# Mutating an antibody Fv against a Woesearchaeota protein

The target was a dinitrogenase iron-molybdenum cofactor biosynthesis domain-containing protein from Candidatus Woesearchaeota.

Target sequence: MRIAIPIEEDKGKESIVCTHFGQTPSWAVYDTEKEELSIKRRESVHGGGGCAAVDEIMELKPDMIFVLGMGMGAVNKFDSLGVKVRSGDFHTVGEVLDNLENLSHLENACAGHDH

Starting Fv, numbered sequentially along each chain: VH: EVKLHQSGAELVNPGASVKISCKAPGYTFTSYVMEWVKQRPGHGLEWIGEILMSSGNTNYNEKFKDKATFTADTSSNTAYMQLSSLTSDDSAVYYCAKNGVKYWGQGTTVTVSS VL: DIELTQSPSSMYASLGERVTITCKASQDIFLFLNWFQQKPGKSPKTLIYHAKKLADGVPSRFSGSGSGQDYSLIISSLEFEDMGIYYCLQNWSVPYTFGGGTKLELK

Here is the predicted structure of the unmutated complex.
Amino acid sequence: MRIAIPIEEDKGKESIVCTHFGQTPSWAVYDTEKEELSIKRRESVHGGGGCAAVDEIMELKPDMIFVLGMGMGAVNKFDSLGVKVRSGDFHTVGEVLDNLENLSHLENACAGHDH
Amino acid sequence: EVKLHQSGAELVNPGASVKISCKAPGYTFTSYVMEWVKQRPGHGLEWIGEILMSSGNTNYNEKFKDKATFTADTSSNTAYMQLSSLTSDDSAVYYCAKNGVKYWGQGTTVTVSS
Amino acid sequence: DIELTQSPSSMYASLGERVTITCKASQDIFLFLNWFQQKPGKSPKTLIYHAKKLADGVPSRFSGSGSGQDYSLIISSLEFEDMGIYYCLQNWSVPYTFGGGTKLELK
């Protein structure tokens, strides 16, 4: 399984999760089968908002994405692409990876609530 | 290890509401998800939904959206599930579970009188 | 919804026998498959989480295997205390869903 996490800067598993999915400068991608973490820096972080970020991250072929918050447009687009969107009160890559069984689901969240 | 303590058995009338509590030990209050599960003979086990304790964000099985309401009291490490407009179909044992259903409560039996 | 097909629905086995219970998902669940045991009148006890991880305090005779859509619970040498009903549960996609159970009885 491949999990993608928006991050502020590359510090490996200590990388801080970016609160702004559409504005994230980099992606952390973890392959749970290979137990490998890779970092992909975004070439451009401007324009398009959350939907443009969806297209960019899909090139990394994620099965799951972790976010601290995401607009419903991007949530719905990931759902249509078969990618699981997860959230939780976890602020580093390591915390997310250590708590994969404790993530909440965004696809049934109430309209207008980003937490 | 982790012990979840649920409130006691309920005998209730049709049309009433009931509120079930699930308390985690004080050491476990942080960002965790509490799951709720229904069990009755002939219908197996059913996931009702979940609540993220830190934010109160909920996710309901569509089947239970109009039946169950989850809340959390972070100061007491207690999750609550309210069941409304009770019918005989709501008679069951209800469980809370934590850490992706790794830890289970002891169950709360709800009996809706006929 | 992801359907879990659990087999067998019931079985008899002898002490010391190797027991295998299977759970097939209707789609890939990426190791988000859990096994729990329930004895009459008792709450569930999780044995295996995340397909293959042994829960704390669970005897090492229990193990999990599988990936993708096909998962198994294995008891390497059956003991008397292992009688009960065994369930699988997927927590990959909402709503979470359960297998129909396997009742394990002494032969």
């Amino acid at each position: 399984m491949r999990i993608a996490i928006p991050i502020e800067e590359d510090k490996g598993k200590e990388s801080i999760v970016c609160t702004h999915f559409g504005q994230t400068p980099s992606w952390a991608v973890y392959d749970t089968e290979k137990e490998e973490l890779s970092i992909k820096r975004r070439e451009s972080v401007h324009g398009g908002g959350g939907c443009a970020a969806v297209d960019e991250i899909m090139e990394l072929k994620p099965d799951m994405i972790f976010v601290l918050g995401m607009g419903m447009g991007a949530v719905n687009k990931f759902d249509s692409l078969g990618v699981k969107v997860r959230s939780g009160d976890f602020h580093t890559v390591g915390e997310v990876l250590d708590n994969l069984e404790n993530l909440s689901h965004l696809e049934n969240a109430c309209a207008g609530h980003d937490h | 290890e982790v012990k979840l303590h649920q409130s006691g058995a309920e005998l209730v009338n049709p049309g009433a509401s009931v509120k079930i509590s699930c308390k985690a030990p004080g050491y476990t209050f942080t960002s965790y998800v509490m799951e709720w599960v229904k069990q009755r003979p002939g219908h197996g086990l059913e996931w009702i939904g979940e609540i993220l304790m830190s934010s109160g964000n909920t996710n309901y099985n569509e089947k239970f959206k109009d039946k169950a309401t989850f809340t959390a009291d972070t100061s007491s490490n207690t999750a609550y599930m309210q069941l409304s407009s009770l019918t005989s179909d709501d008679s069951a044992v209800y469980y809370c579970a934590k850490n992706g259903v790794k830890y289970w409560g002891q169950g709360t039996t709800v009996t809706v009188s006929s | 919804d992801i359907e879990l097909t659990q087999s067998p629905s019931s079985m008899y086995a002898s002490l010391g026998e190797r027991v295998t219970i299977t759970c097939k998902a209707s789609q890939d669940i990426f190791l988000f498959l859990n096994w729990f045991q329930q004895k009459p009148g008792k709450s569930p006890k999780t044995l295996i989480y995340h397909a293959k991880k042994l829960a704390d305090g669970v005897p090492s005779r229990f193990s999990g295997s599988g990936s993708g859509q096909d998962y198994s619970l294995i008891i390497s040498s059956l003991e008397f205390e292992d009688m009960g009903i065994y369930y699988c549960l997927q927590n990959w996609s909402v709503p979470y869903t359960f297998g129909g159970g396997t009742k394990l009885e002494l032969k």

Every structure described here, and every gain, loss or unchanged result, was computed rather than measured.

## 1. Heavy-chain Ser55Asp + light-chain Tyr96Trp

Heavy-chain Ser55 had no stable contact, while light-chain Tyr96 lay against target His105. Carrying both mutations, the binder was predicted to bind far worse than the starting design. No reliable pose emerged. The larger indole may have crowded His105, but the new charge could also have been responsible.

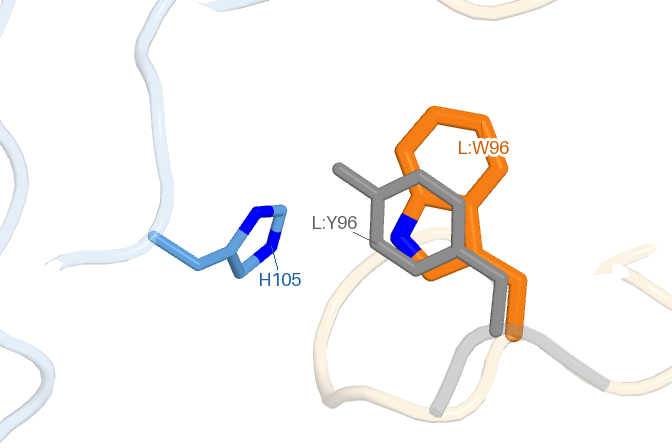
Light-chain Tyr96Trp beside target His105, with the old side chain gray, the new one orange and target residues blue. The close-ups each come from a single predicted structure, whose polar contacts are dashed; some don't hold up in repeat predictions, and the text doesn't count them.

## 2. Heavy-chain Asn59Leu

Asn59, in CDR-H2, only grazed target His105. Applied to the starting design, Asn59Leu yielded a looser binder in the prediction. The variant could not be placed with confidence, so any need for a polar amide here remained an inference.

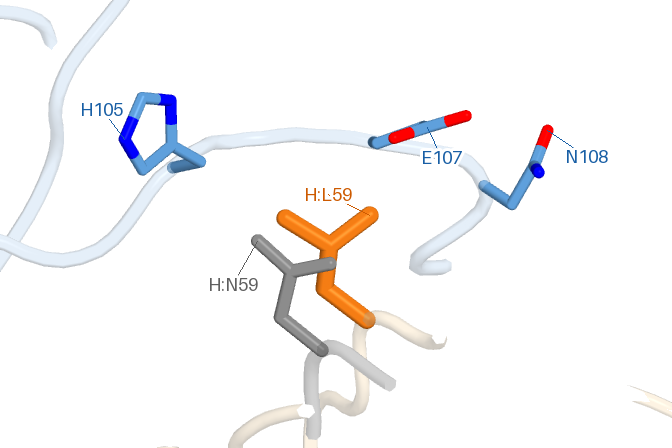
Heavy-chain Asn59Leu with target His105, Glu107 and Asn108.

## 3. Heavy-chain Val33Ile + Asn99Trp

Heavy-chain Val33 rested on target Ser104, and heavy-chain Asn99 on target Asn102. Modelling suggested that the pair might render the binder far less potent at binding. No dependable pose was found. Both side chains grew, so crowding was plausible, though neither could be singled out.

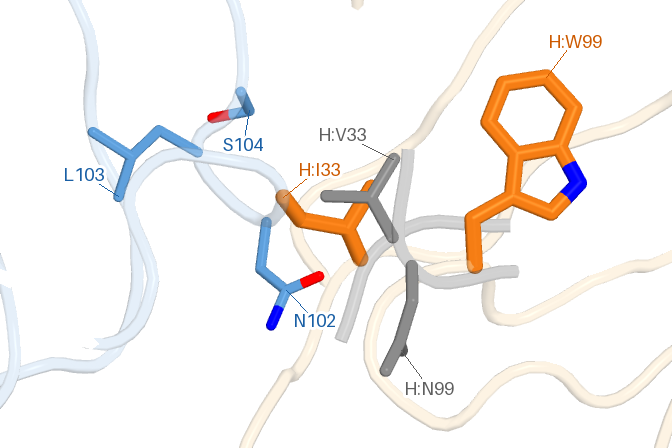
Heavy-chain Val33Ile + Asn99Trp with target Asn102, Leu103 and Ser104.

## 4. Heavy-chain Leu52Ser + Ser55Asn

In CDR-H2, Leu52 packed against target Ser104, and Ser55 had no regular partner. The computed binding call was a gain, and this variant became the working design. Ser52 only brushed Ser104, Asn55 made no lasting contact, and heavy-chain Ser31 lost its packing with target Asp89. The contacts therefore did not explain the improvement.

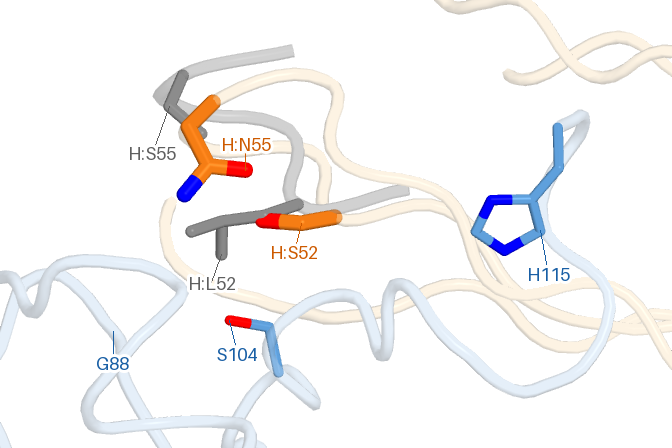
Heavy-chain Leu52Ser + Ser55Asn with target Gly88, Ser104 and His115.

## 5. Light-chain Phe32Trp + Ser93Arg

Phe32, in CDR-L1, touched target Met1, Leu100 and Glu101, while Ser93, in CDR-L3, hydrogen-bonded to target Lys84. With both mutations, the binder was expected to bind much worse than the working design. Its pose was uncertain. Arginine may have been repelled by Lys84, or tryptophan may have been too bulky.

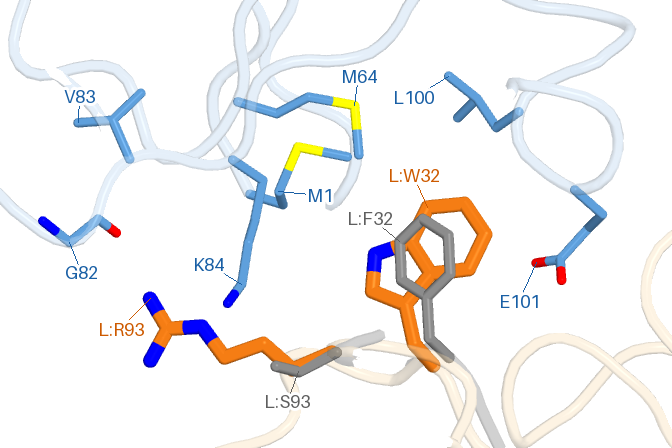
Light-chain Phe32Trp + Ser93Arg laid onto the earlier design's pose, with target Met1, Met64, Lys84, Leu100 and Glu101.

## 6. Heavy-chain Ser31Lys + Lys102Arg

Ser31, in CDR-H1, lay against target Phe90, whereas Lys102, in CDR-H3, had no persistent contact. Together the mutations yielded a tighter predicted binder, and both were kept. Lys31 packed against target Asp89 and Phe90, hydrogen-bonded to the Asp89 backbone and formed a salt bridge with its carboxylate. Arg102 found no stable partner in this model. A long cationic side chain beside Asp89 seemed the likelier cause, although it was not tested alone.

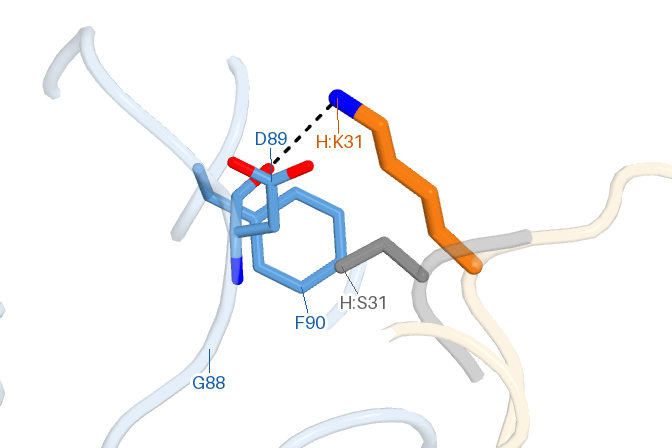
Heavy-chain Ser31Lys with target Gly88, Asp89 and Phe90.

## 7. Heavy-chain Asn57Leu

Asn57, in CDR-H2, had no consistent hold on the target. The prediction was that Asn57Leu might make the binder more potent at binding, and it was carried forward. Leucine settled against target Ser104 and Ala109, probably burying surface that the polar amide had left unused.

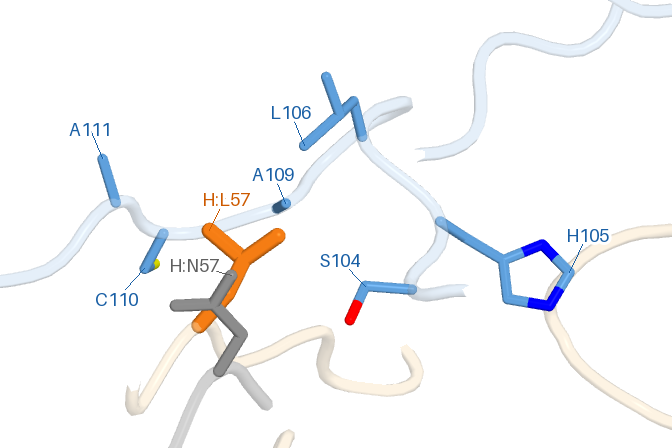
Heavy-chain Asn57Leu with target Ser104, His105, Leu106 and Ala109.

## 8. Heavy-chain Gly100Asp + Arg102Asp

Gly100 shared a backbone-to-backbone hydrogen bond with target Glu101, with which Arg102 now formed a salt bridge. The predicted binding call was a large loss. Asp100 merely packed against Glu101 and Asp102 had no stable contact, although light-chain Asn91 gained a hydrogen bond to Glu101. Losing both original interactions while placing acids near a glutamate probably accounted for the penalty.

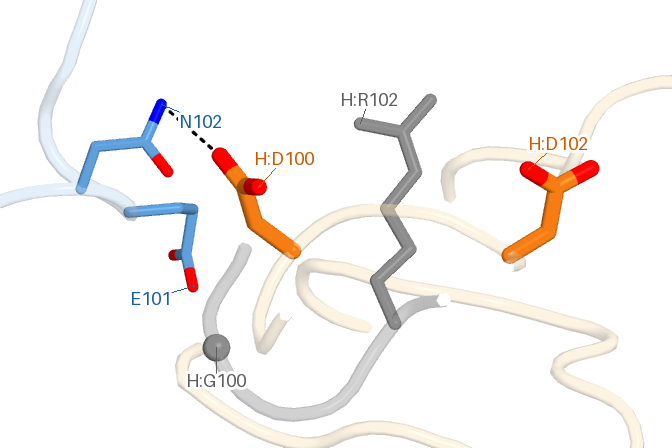
Heavy-chain Gly100Asp + Arg102Asp with target Glu101 and Asn102, the old binder laid onto the new pose.

## 9. Heavy-chain Val33Ser + light-chain Trp92Ser

Heavy-chain Val33 now touched target Asn102. Light-chain Trp92 lay across target Met1, Asp63, Met64 and Lys84, its backbone hydrogen-bonded to Arg86. Carrying both serines, the binder was modelled as binding far worse than the working design. Ser33 only skimmed Asn102 and Ser104. Ser92 kept the backbone bond and hydrogen-bonded to Lys84, but the ring's packing vanished, and light-chain Phe30 lost Asp63. Contacts gained elsewhere apparently could not replace the missing nonpolar bulk.

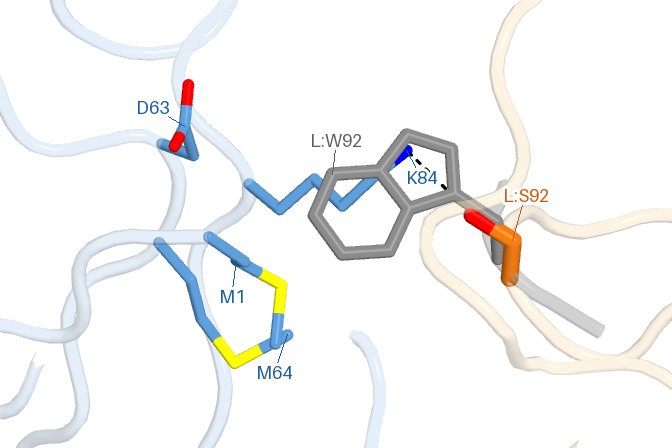
Light-chain Trp92Ser with target Met1, Asp63, Met64 and Lys84.

## 10. Heavy-chain Lys31Gly + Leu57Lys

Lys31 engaged target Asp89 and Phe90, and Leu57 covered target Ser104 and Ala109. Applied to the working design, the pair yielded a looser predicted binder. Gly31 scarcely reached target Phe90 and Asn102, Lys57 shifted to target Leu106, and heavy-chain Asn59 moved its hydrogen bond from the His105 backbone to that of Ala109. Lost packing at either mutated site could have been responsible.

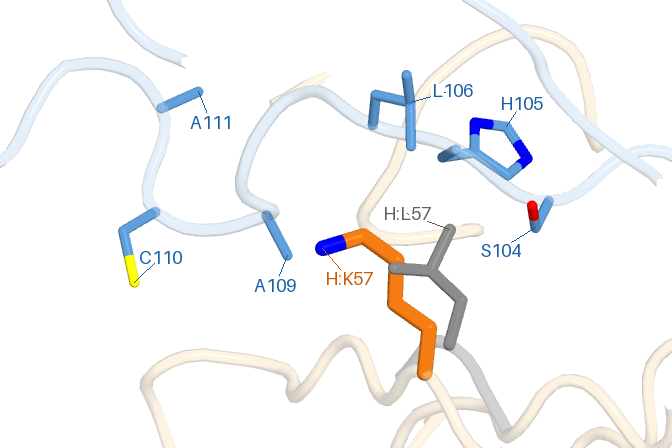
Heavy-chain Leu57Lys with target Ser104, Leu106 and Ala109.

## 11. Heavy-chain Val33Ile + Asn99Asp

Val33 contacted target Asn102, while heavy-chain Asn99 packed against and hydrogen-bonded to target Glu101. The calculation suggested that these mutations might leave the binder less potent at binding. Ile33 spread across target Asn102, Leu103 and Ser104, but Asp99 lost the hydrogen bond and hardly met Glu101. Exchanging a donor for a like-charged carboxylate was a plausible cause, though isoleucine, also present in step 3, could have contributed.

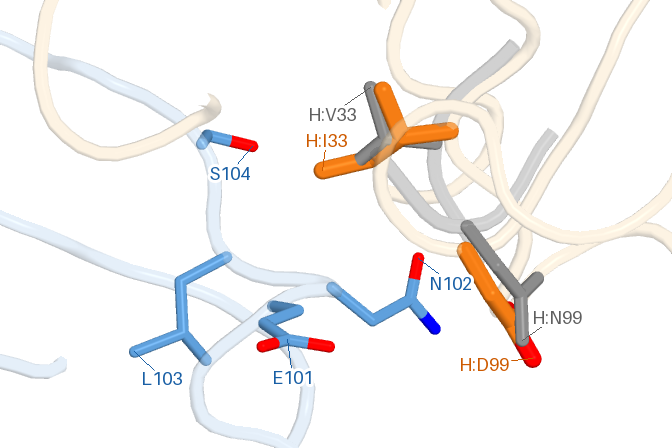
Heavy-chain Val33Ile + Asn99Asp with target Glu101 through Ser104.

## 12. Light-chain Leu31Val

Leu31, in CDR-L1, made no sustained contact with the target. The computed binding call was essentially no change, and leucine was retained. Valine likewise found no partner, suggesting that this side chain contributed little to the interface.

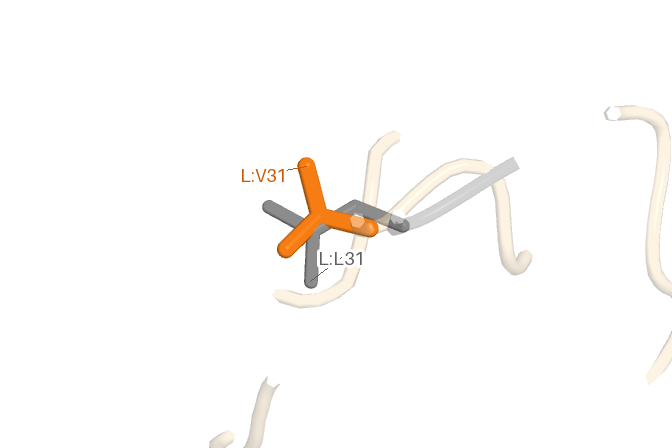
Light-chain Leu31Val, with no target residue near enough to draw.

## 13. Heavy-chain Phe29Ser

Phe29, in CDR-H1, lightly touched Phe90 and Asn99 of the target. Carrying Phe29Ser, the binder was predicted to bind about as well as the working design, which stayed unchanged. Serine made no stable contact, so the ring's glancing interactions appeared dispensable.

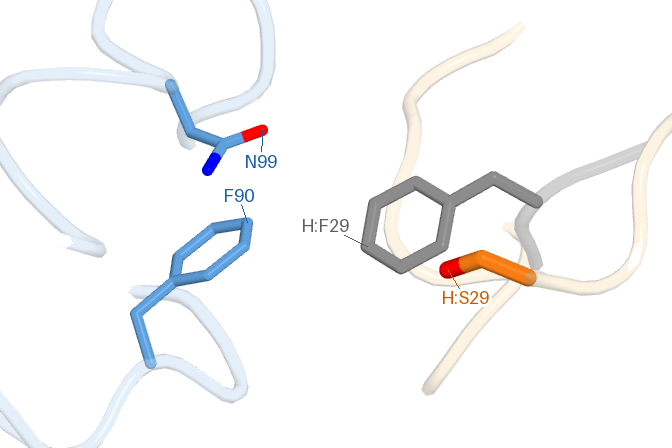
Heavy-chain Phe29Ser with target Phe90 and Asn99.

## 14. Heavy-chain Lys31Thr + Glu50Gln

Lys31 held target Asp89 and Phe90, while Glu50, in CDR-H2, just reached target Ser104 and His105. The pair yielded a much looser binder in the model. Thr31 kept Phe90 but lost Asp89. Gln50 hydrogen-bonded to the His105 backbone, and light-chain Asn91 to target Glu101. These new bonds apparently did not offset the loss of the Asp89 contact, the removal of the charge on Glu50, or both.

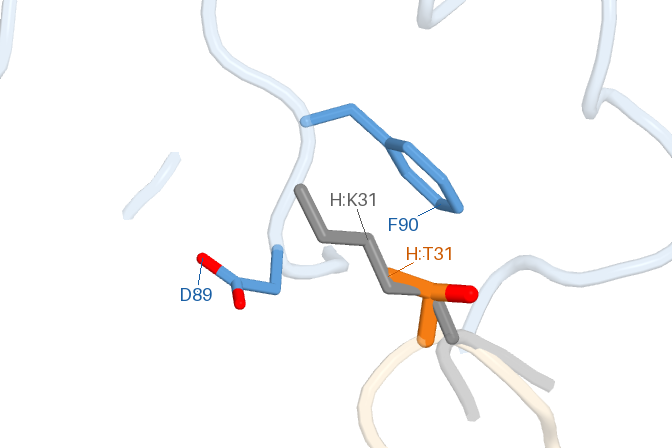
Heavy-chain Lys31Thr with target Asp89 and Phe90.

## 15. Heavy-chain Lys31Leu + Gly100Pro

Lys31 and Gly100 hydrogen-bonded to the target backbone at Asp89 and Glu101, respectively. Modelling indicated that the pair might render the binder much less potent at binding. Leu31 still packed against target Asp89 and Phe90, and Pro100 against Glu101, but both bonds disappeared. This probably mattered, and neither residue could restore them: leucine has no side-chain donor, and proline has no backbone NH.

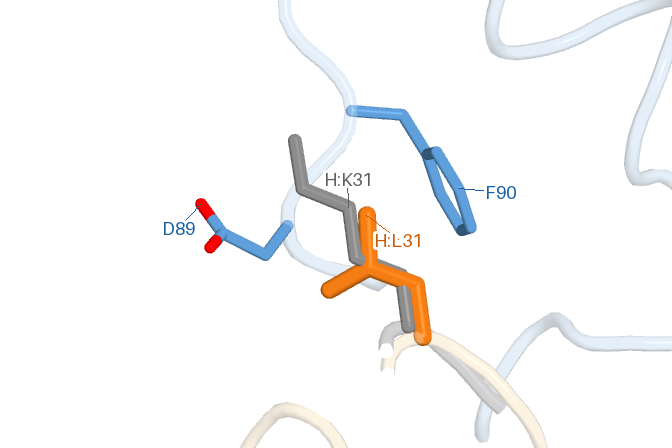
Heavy-chain Lys31Leu with target Asp89 and Phe90.

## 16. Heavy-chain Phe29Ser + Lys31Gly

Phe29 grazed target Phe90 and Asn99, and Lys31 engaged target Asp89 and Phe90. The predicted binding call was a loss. Ser29 had no lasting contact, and Gly31 only brushed target Asp89, Phe90 and Asn102. Because Phe29Ser alone had been roughly neutral, removal of the lysine side chain was the likely cause.

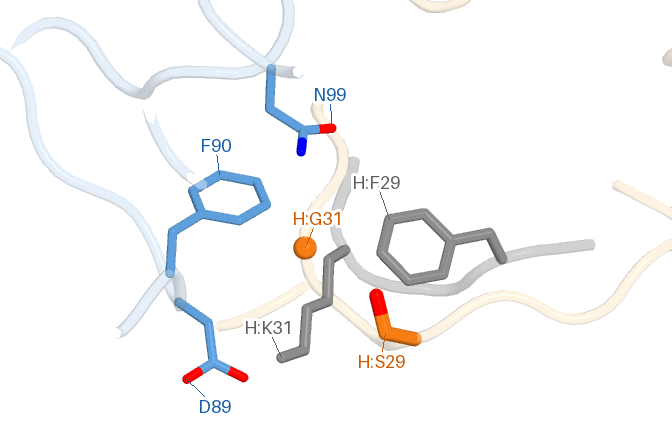
Heavy-chain Phe29Ser + Lys31Gly with target Asp89, Phe90 and Asn99.

## The resulting design and the target's preferences

The best design was that of step 7, carrying heavy-chain Ser31Lys + Leu52Ser + Ser55Asn + Asn57Leu + Lys102Arg and an unchanged light chain. It was predicted to bind far better than the starting design, through an interface modelled with moderate confidence.

Final sequence: VH: EVKLHQSGAELVNPGASVKISCKAPGYTFTKYVMEWVKQRPGHGLEWIGEISMSNGLTNYNEKFKDKATFTADTSSNTAYMQLSSLTSDDSAVYYCAKNGVRYWGQGTTVTVSS VL: DIELTQSPSSMYASLGERVTITCKASQDIFLFLNWFQQKPGKSPKTLIYHAKKLADGVPSRFSGSGSGQDYSLIISSLEFEDMGIYYCLQNWSVPYTFGGGTKLELK

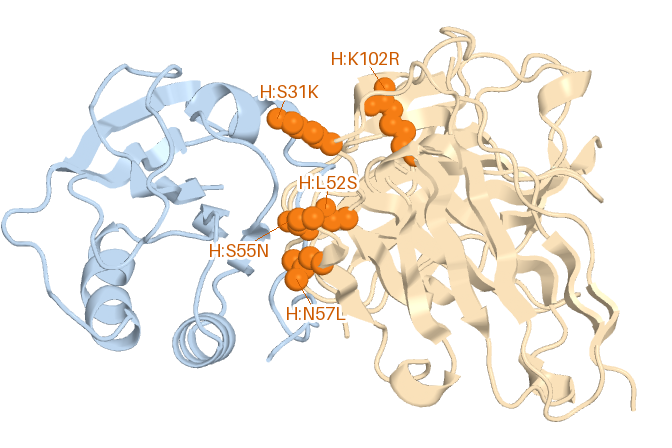
The final complex, with the target pale blue, the binder pale orange and side chains that differ from the start as orange spheres.

In the heavy chain, the predictions favored a long, cationic hydrogen-bond donor at position 31, facing target Asp89 and Phe90, and a nonpolar leucine at 57, against target Ser104 and Ala109. Beside it, Thr58 and Asn59 bonded to the target backbone at Cys110 and His105. Around target Glu101, they favored an amide at heavy-chain 99, glycine at 100 and a positive charge at 102.

In the light chain, they favored retaining the aromatic Phe30, Phe32 and Trp92 around target Met1, the small polar Ser93 at target Lys84, and Tyr96 at target His105. Much of this evidence came from paired mutations. Within that limit, the predictions argued against acids near target Glu101, proline at heavy-chain 100, leucine at heavy-chain 59, shortening heavy-chain Lys31 or light-chain Trp92, and introducing tryptophan where a smaller residue already met the target.